A nanobody against coproporphyrinogen III oxidase from Lentisphaera

An arginine stood out among the hydrophobic strand residues of this site on Lentisphaera coproporphyrinogen III oxidase, a lone charge amid leucine, isoleucine and methionine. The structures and binding changes described here were all computed, and none was confirmed by measurement.

The target, possibly one domain of the enzyme: MKLFYTLISLLSVQLISAEDAKPSFSEFILGKWEFDIPNAIKEQEKGLKKELPEKLKDQVRAQLEGATVIIKKDEIEVLLIASEKKLKYTVKEVGPNYIKTSITYPLGGVESRTFIYENNLLYIREGNKNYMILKKPTKQ

The starting nanobody: QVQLQESGGGLVQAGGSLRLSCAASGSIDVLSILTWYRQAPGKQREWVATMLSEDFIIYASSVEGRFTLSRDNAKNTVYLQMNSLKPEDTAVYYCNLELLLFNYWGQGTQVTVSS

Predicted complex (target, then binder):
Amino acid sequence: MKLFYTLISLLSVQLISAEDAKPSFSEFILGKWEFDIPNAIKEQEKGLKKELPEKLKDQVRAQLEGATVIIKKDEIEVLLIASEKKLKYTVKEVGPNYIKTSITYPLGGVESRTFIYENNLLYIREGNKNYMILKKPTKQ
Amino acid sequence: QVQLQESGGGLVQAGGSLRLSCAASGSIDVLSILTWYRQAPGKQREWVATMLSEDFIIYASSVEGRFTLSRDNAKNTVYLQMNSLKPEDTAVYYCNLELLLFNYWGQGTQVTVSS
């Protein structure tokens, strides 16, 4: 009887936790994303400490427009115009607007990446370097 | 995934030339950023040259005019042509390929320039 009420209380906590199951950040980021191309260009210019030539900016736009990133529970899929890339990741820490992850390459390399959501953009970074800057699709 | 293998290093006299190759095991995406670094014993790794596109290549000032970066897409290979070599060019040379989240390194090739 006491154990059954404890299970009912845990189920009640689970129902409250189901309302608390408003998406954790690791769940919030799941799904389809697009590149924020203006900020991708700015990030390259910051690293070079110079403005990119317009021809190169046009190439970046041409390749990233229509590209799609799909974030799954343990995998990131990047759909480029001419290729598809997949990468496994493991969540190491979950914060309110970030996760810290390990990226595992099939041939044994391991690297750290932080996924962080700020100003309606999802950054995937290590230290001061943003490897990808993503936005929600403008149309679903 | 992509593996990188450098080759073409060796011993050369000052004023000589070498061509380093970085062969990728798969296609090199047009968005790939290709960089050569070098590291002399006891020193920090030094940036040498970066190809952001076939039309946009930047060089460290210490090698500009002497080194030329190029690629052969049919062979999935990047080349570093090194001319007018100096003893201070002696280092292990590493190629790096970065594509979005993906960051690949080769194992390095030794270049030794004797005076």

Residues are numbered sequentially along each chain, without an antibody scheme. The arginine, target Arg113, met the binder's CDR3, while CDR1 and CDR2 lay mainly against a helical region. Each design was compared with its parent sequence, the best found up to that point.

The first design combined L101R and Y104F in CDR3, and its predicted binding was far worse. Binder Leu101 had packed against target Ile76, Leu87, Arg113, Ile124 and Met132, with backbone hydrogen bonds to Tyr105 and Arg113. Binder Tyr104 had only grazed target Tyr105. The variant could not be placed reliably, plausibly because it brought a positive charge into a greasy pocket already bordered by one.

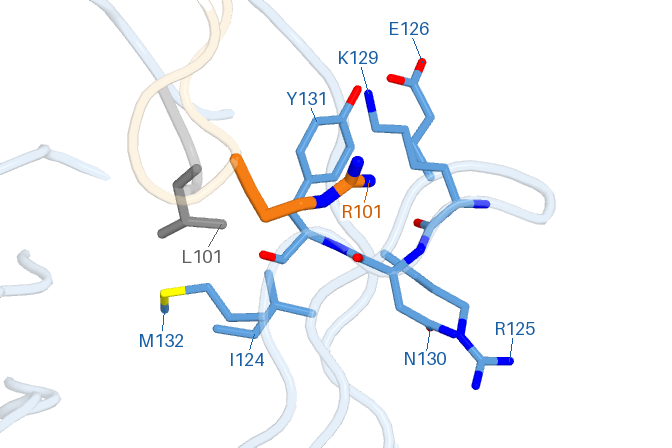
L101R laid onto the parent's pose near target Ile124, Tyr131 and Met132, with the old side chain gray, the new one orange and target residues blue. These views use one predicted model apiece and draw its polar contacts as dashes; the text counts only contacts that most of the models share.

Applied to the parent sequence, L31I, S53K, L99V and N103E were predicted to disfavor binding strongly, and no dependable pose emerged. Binder Leu31 had rested on target Gln63 and Leu64, while Ser53 and Leu99 made only glancing contacts. Binder Asn103 had hydrogen-bonded to target Glu111, so a glutamate there may have turned attraction into repulsion.

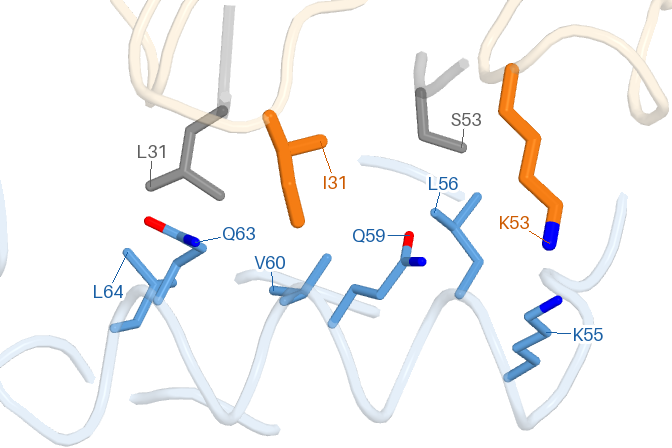
L31I and S53K beside target Lys55, Leu56, Gln59, Val60, Gln63 and Leu64.

With I33L and Y104R, modelled binding worsened. Binder Ile33 had scarcely reached target Gln44, and binder Tyr104 was similarly peripheral. Such light contacts did not explain why the new complex was left uncertain.

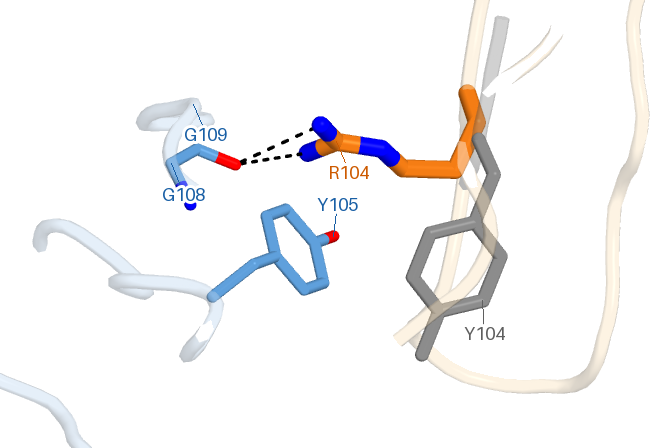
Y104R near target Tyr105, Gly108 and Gly109.

The combination of V30G, S32G, L99T and L100I came out far worse in the prediction, without a trustworthy pose. Binder Val30 had packed on target Gln63, Ser32 had no steady partner, and Leu100 had lain against target Phe35, Leu80 and Met132. The glycines may have loosened CDR1, and branching near the backbone may have misshapen CDR3.

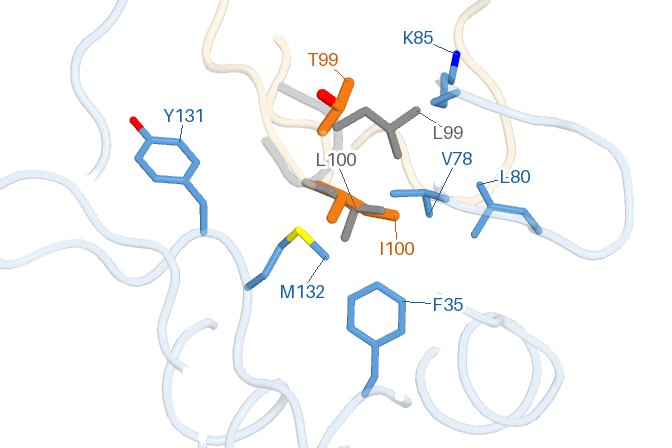
L100I and L99T among target Phe35, Val78, Leu80, Lys85 and Met132.

Introduced into the parent sequence, L52F and L101I were predicted to favor binding greatly. In CDR2, Phe52 packed on target Leu48 as leucine had. Binder Ile101 stayed in the pocket, exchanging target Ile76 for Ile103 and keeping the backbone bond to Arg113, though not that to Tyr105. Binder Phe102 gained target Val78, while binder Phe56 lost target Leu56. A differently shaped hydrocarbon may have seated CDR3 better, although the two mutations were not separated. This design became the parent sequence.

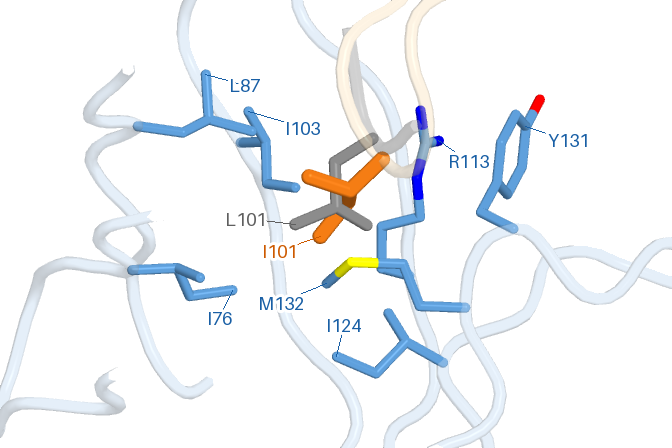
L101I among target Ile76, Leu87, Ile103, Arg113, Ile124 and Met132.

For E98W with N103M, the computed consequence was much poorer binding. Binder Glu98 had formed a salt bridge with target Lys129 and packed on Tyr131, and binder Asn103 had bonded to target Glu111. Neither replacement suited those charged partners, which may explain why no convincing arrangement was found.

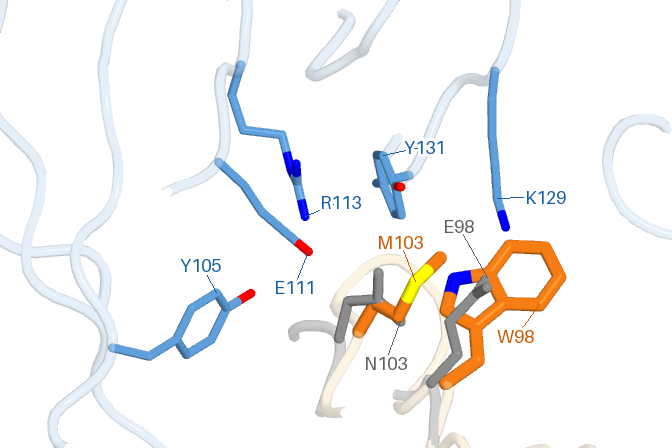
E98W and N103M laid onto the parent's pose near target Glu111, Lys129 and Tyr131.

A design carrying I57L, L99F, I101L and N103S had worse predicted binding than its parent. Binder position 57 still lacked a steady partner, and Phe99 packed on target Leu80 and Lys85 as leucine had. Binder Leu101 regained target Ile76 and the Tyr105 backbone bond but stopped packing on Ile103 and Arg113. Binder Ser103 kept its backbone bond to target Tyr105 and lost Glu111, perhaps being too short. Binder Asp29, Leu100 and Phe102 also lost contacts, and new ones at Phe56 and Phe102 apparently did not compensate.

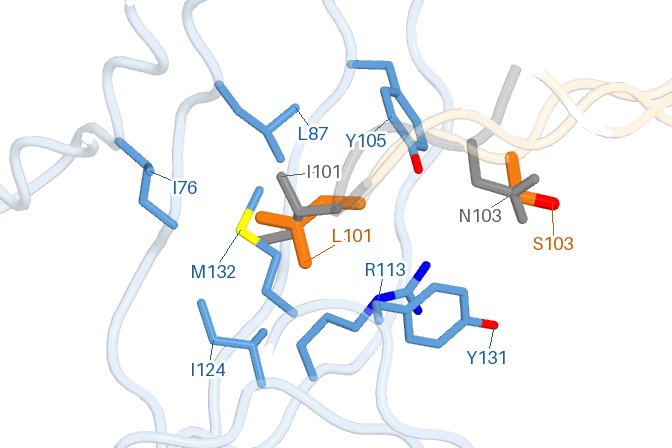
I101L and N103S near target Ile76, Leu87, Tyr105, Arg113 and Ile124.

Applied together, D29L, E98Q, L100Y and I101Q were expected to disfavor binding heavily, and the pose was unresolved. The mutations removed the hydrogen bond from binder Asp29 to target Ser83 and the charge facing target Lys129. They also put polar groups at binder positions 100 and 101, where hydrophobic surroundings would probably repay little of the cost of shedding water.

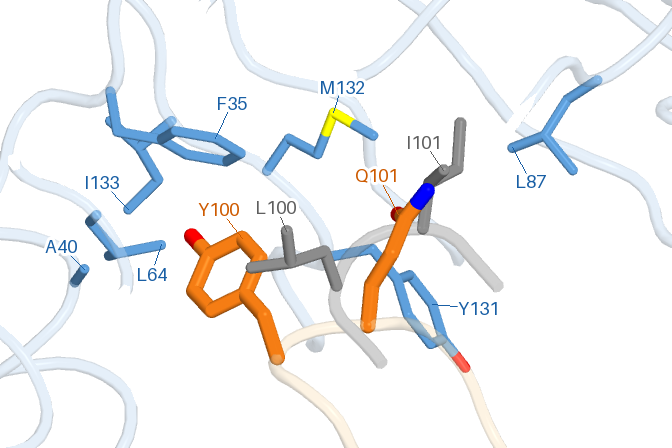
I101Q and L100Y near target Phe35, Leu64, Leu87 and Met132.

When S53V and F56V were made in CDR2, modelled binding fell steeply and the complex could not be confidently assembled. Binder Ser53 had only brushed target Leu56 and Gln59, but binder Phe56 had covered target Leu48, Lys50 and Pro53. Valine was probably too small to span that patch.

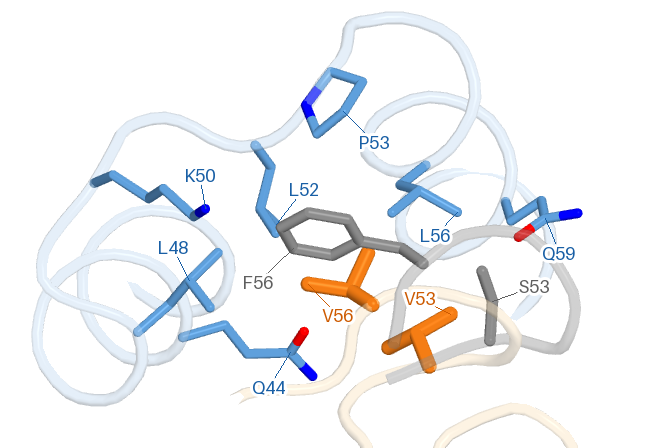
F56V and S53V beside target Leu48, Lys50, Pro53, Leu56 and Gln59.

The set S53N, D55E, L100I and I101R was computed to bind far worse, with no reliable pose. Glutamate preserved the charge with which binder Asp55 had paired with target Lys55, and binder Ser53 had little contact to lose. Suspicion fell more on the reshaping of Leu100 and the charge at 101, both seen in earlier unfavorable designs.

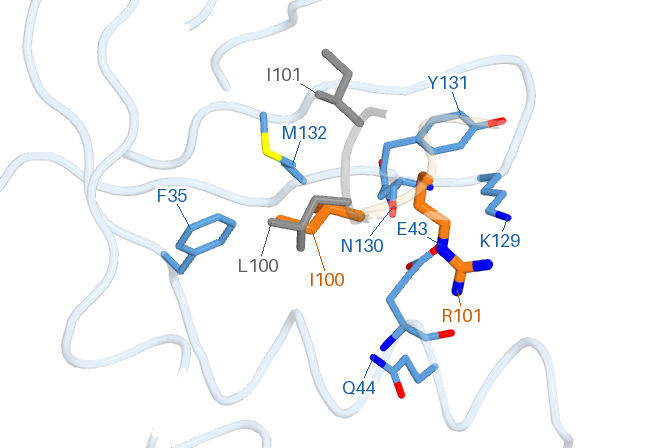
I101R and L100I laid onto the parent's pose near target Phe35, Glu43, Tyr131 and Met132.

On the parent sequence, F52L and N103R were predicted to be roughly binding-neutral. Binder Leu52 packed on target Leu48 and Leu56, and binder Ile101 gained a backbone bond to target Tyr105. Binder Arg103 kept its own bond to Tyr105, formed salt bridges with target Glu111 and Glu126, and hydrogen-bonded to Tyr131. It also came close to target Arg113, whose like charge may have offset those gains, as might the smaller residue at 52. The parent was retained.

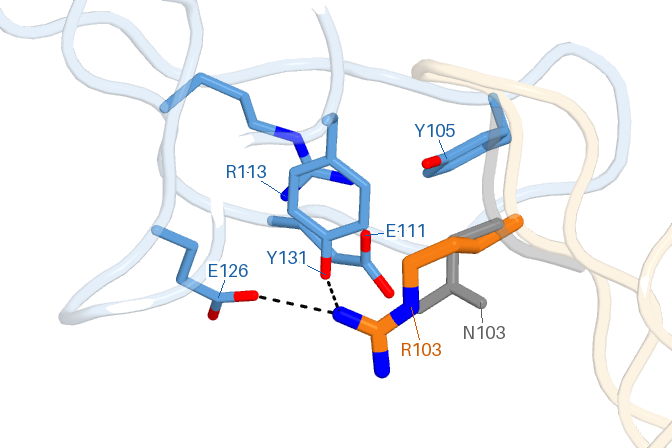
N103R among target Tyr105, Glu111, Arg113, Glu126 and Tyr131.

Under S27D and F56K, calculated binding deteriorated sharply and the binder's placement became doubtful. Binder Ser27 had merely skimmed target Lys85. Lysine at binder position 56 replaced a broad ring with a flexible cation near target Lys50, again suggesting that this patch suited a large nonpolar face.

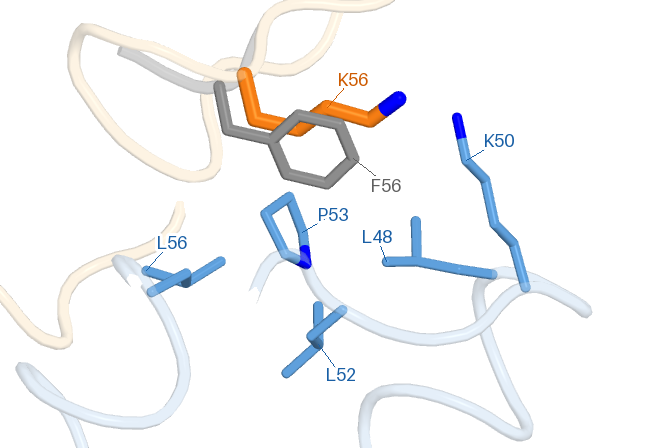
F56K beside target Leu48, Lys50, Leu52, Pro53 and Leu56.

The pair F52Y and E98Q gave better predicted binding. Binder Tyr52 kept target Leu48 and added Leu56. Binder Gln98 replaced the salt bridge to target Lys129 with a hydrogen bond and still packed on Tyr131. A charge was therefore apparently dispensable there, and a neutral amide may have been cheaper to bury, though either mutation could have supplied the gain. Both passed into the new parent sequence.

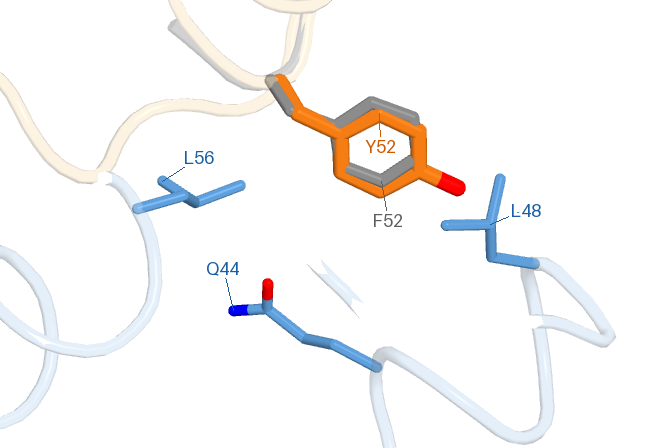
F52Y near target Gln44, Leu48 and Leu56.

Applied to that parent, L31I, Y52F, L99F and F102W were predicted to favor binding. Binder Ile31 added target Gln59 to its contacts with Val60, Gln63 and Leu64. Binder Phe52 gave up target Leu56, and Phe99 retained target Leu80 and Lys85. Binder Trp102 kept target Val78, Lys85, Lys86 and Leu87 and extended to Tyr105. In CDR1, Asp29 switched from target Ser83 to Gln63, and Val30 lost its packing. Broader hydrophobic coverage was a plausible cause. L31I and L99F had each appeared in a poorer design, a reminder that a group's outcome need not describe its members. This design became the parent sequence.

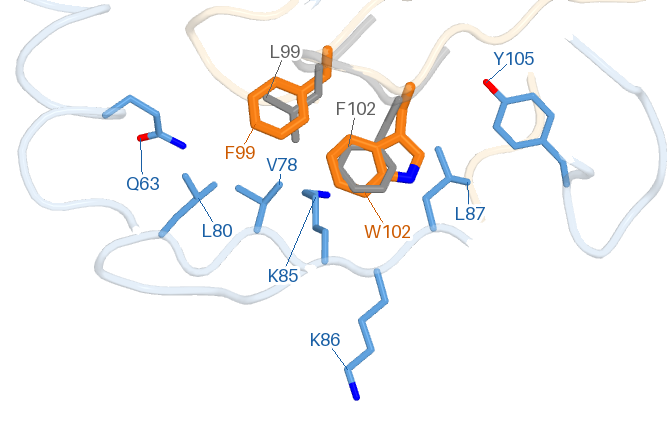
F102W and L99F against target Val78, Leu80, Lys85, Lys86, Leu87 and Tyr105.

With F99Q and Y104V, the expected result was a large loss of binding. Binder Gln99 lost target Leu80 and hardly reached Lys85, while binder Val104 no longer packed on target Tyr105. Binder Asp29 left target Gln63 for a salt bridge with Lys85, and binder Val30 regained its packing, but neither seemed to make up for the missing rings.

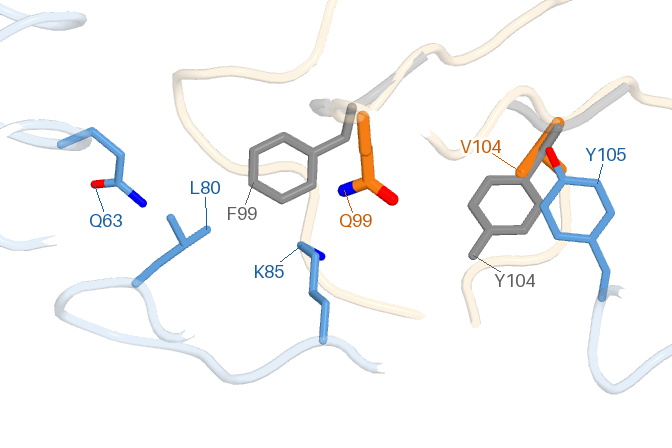
F99Q and Y104V near target Leu80, Lys85 and Tyr105.

The combination of D55W, F56W, I58L and I101Q was far worse in predicted binding and yielded no credible pose. Tryptophans removed the binder's salt bridge to target Lys55 and may have crowded CDR2, where Ile58 had made only faint contact. Glutamine again placed a polar group in the pocket lined by target Leu87, Ile124 and Met132.

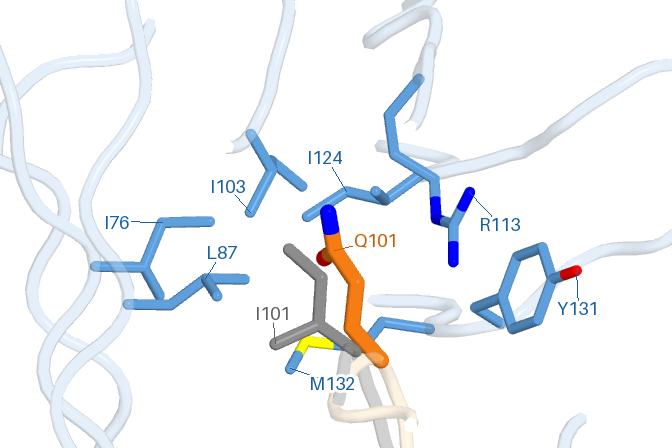
I101Q among target Leu87, Ile103, Arg113, Ile124 and Met132.

The best design overall carried L31I, L52F, E98Q, L99F, L101I and F102W. It had a confidently modelled interface and far better predicted binding than the starting nanobody.

Its sequence: QVQLQESGGGLVQAGGSLRLSCAASGSIDVISILTWYRQAPGKQREWVATMFSEDFIIYASSVEGRFTLSRDNAKNTVYLQMNSLKPEDTAVYYCNLQFLIWNYWGQGTQVTVSS

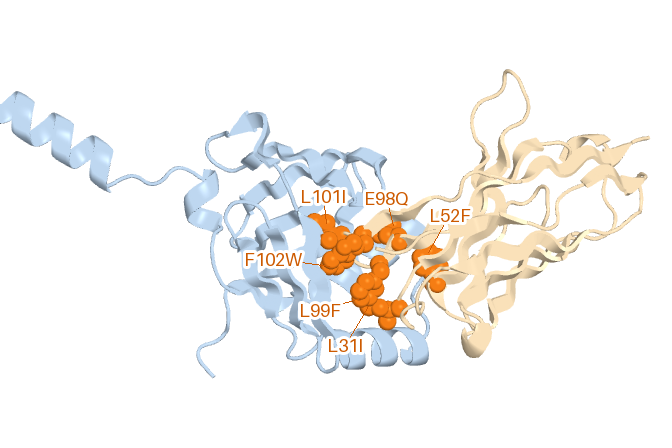
The whole final complex, with the target pale blue, the binder pale orange and side chains that differ from the start as orange spheres.

The predictions favored a hydrophobic CDR3 laid against the target's strands: Phe99 on target Leu80 and Lys85, Leu100 against Phe35 and Met132, Ile101 in the pocket beside Arg113, and Trp102 reaching from Val78 to Tyr105. Polar binder residues flanked this run, with glutamine at 98 for target Lys129 and asparagine, or possibly arginine, at 103 for target Glu111. Binder Tyr104 rested on target Tyr105. Toward the helices, the favored binder had an aliphatic residue at 31, a ring at 52, Asp55 opposite target Lys55, and Phe56 over target Leu48 and Pro53.

The predictions disfavored designs with polar or charged residues at binder positions 99 to 101, those replacing Leu100, Phe56 or Tyr104, and those with an acidic, short or nonpolar side chain at 103. Because every design changed several residues at once, these preferences remained inferences from combinations.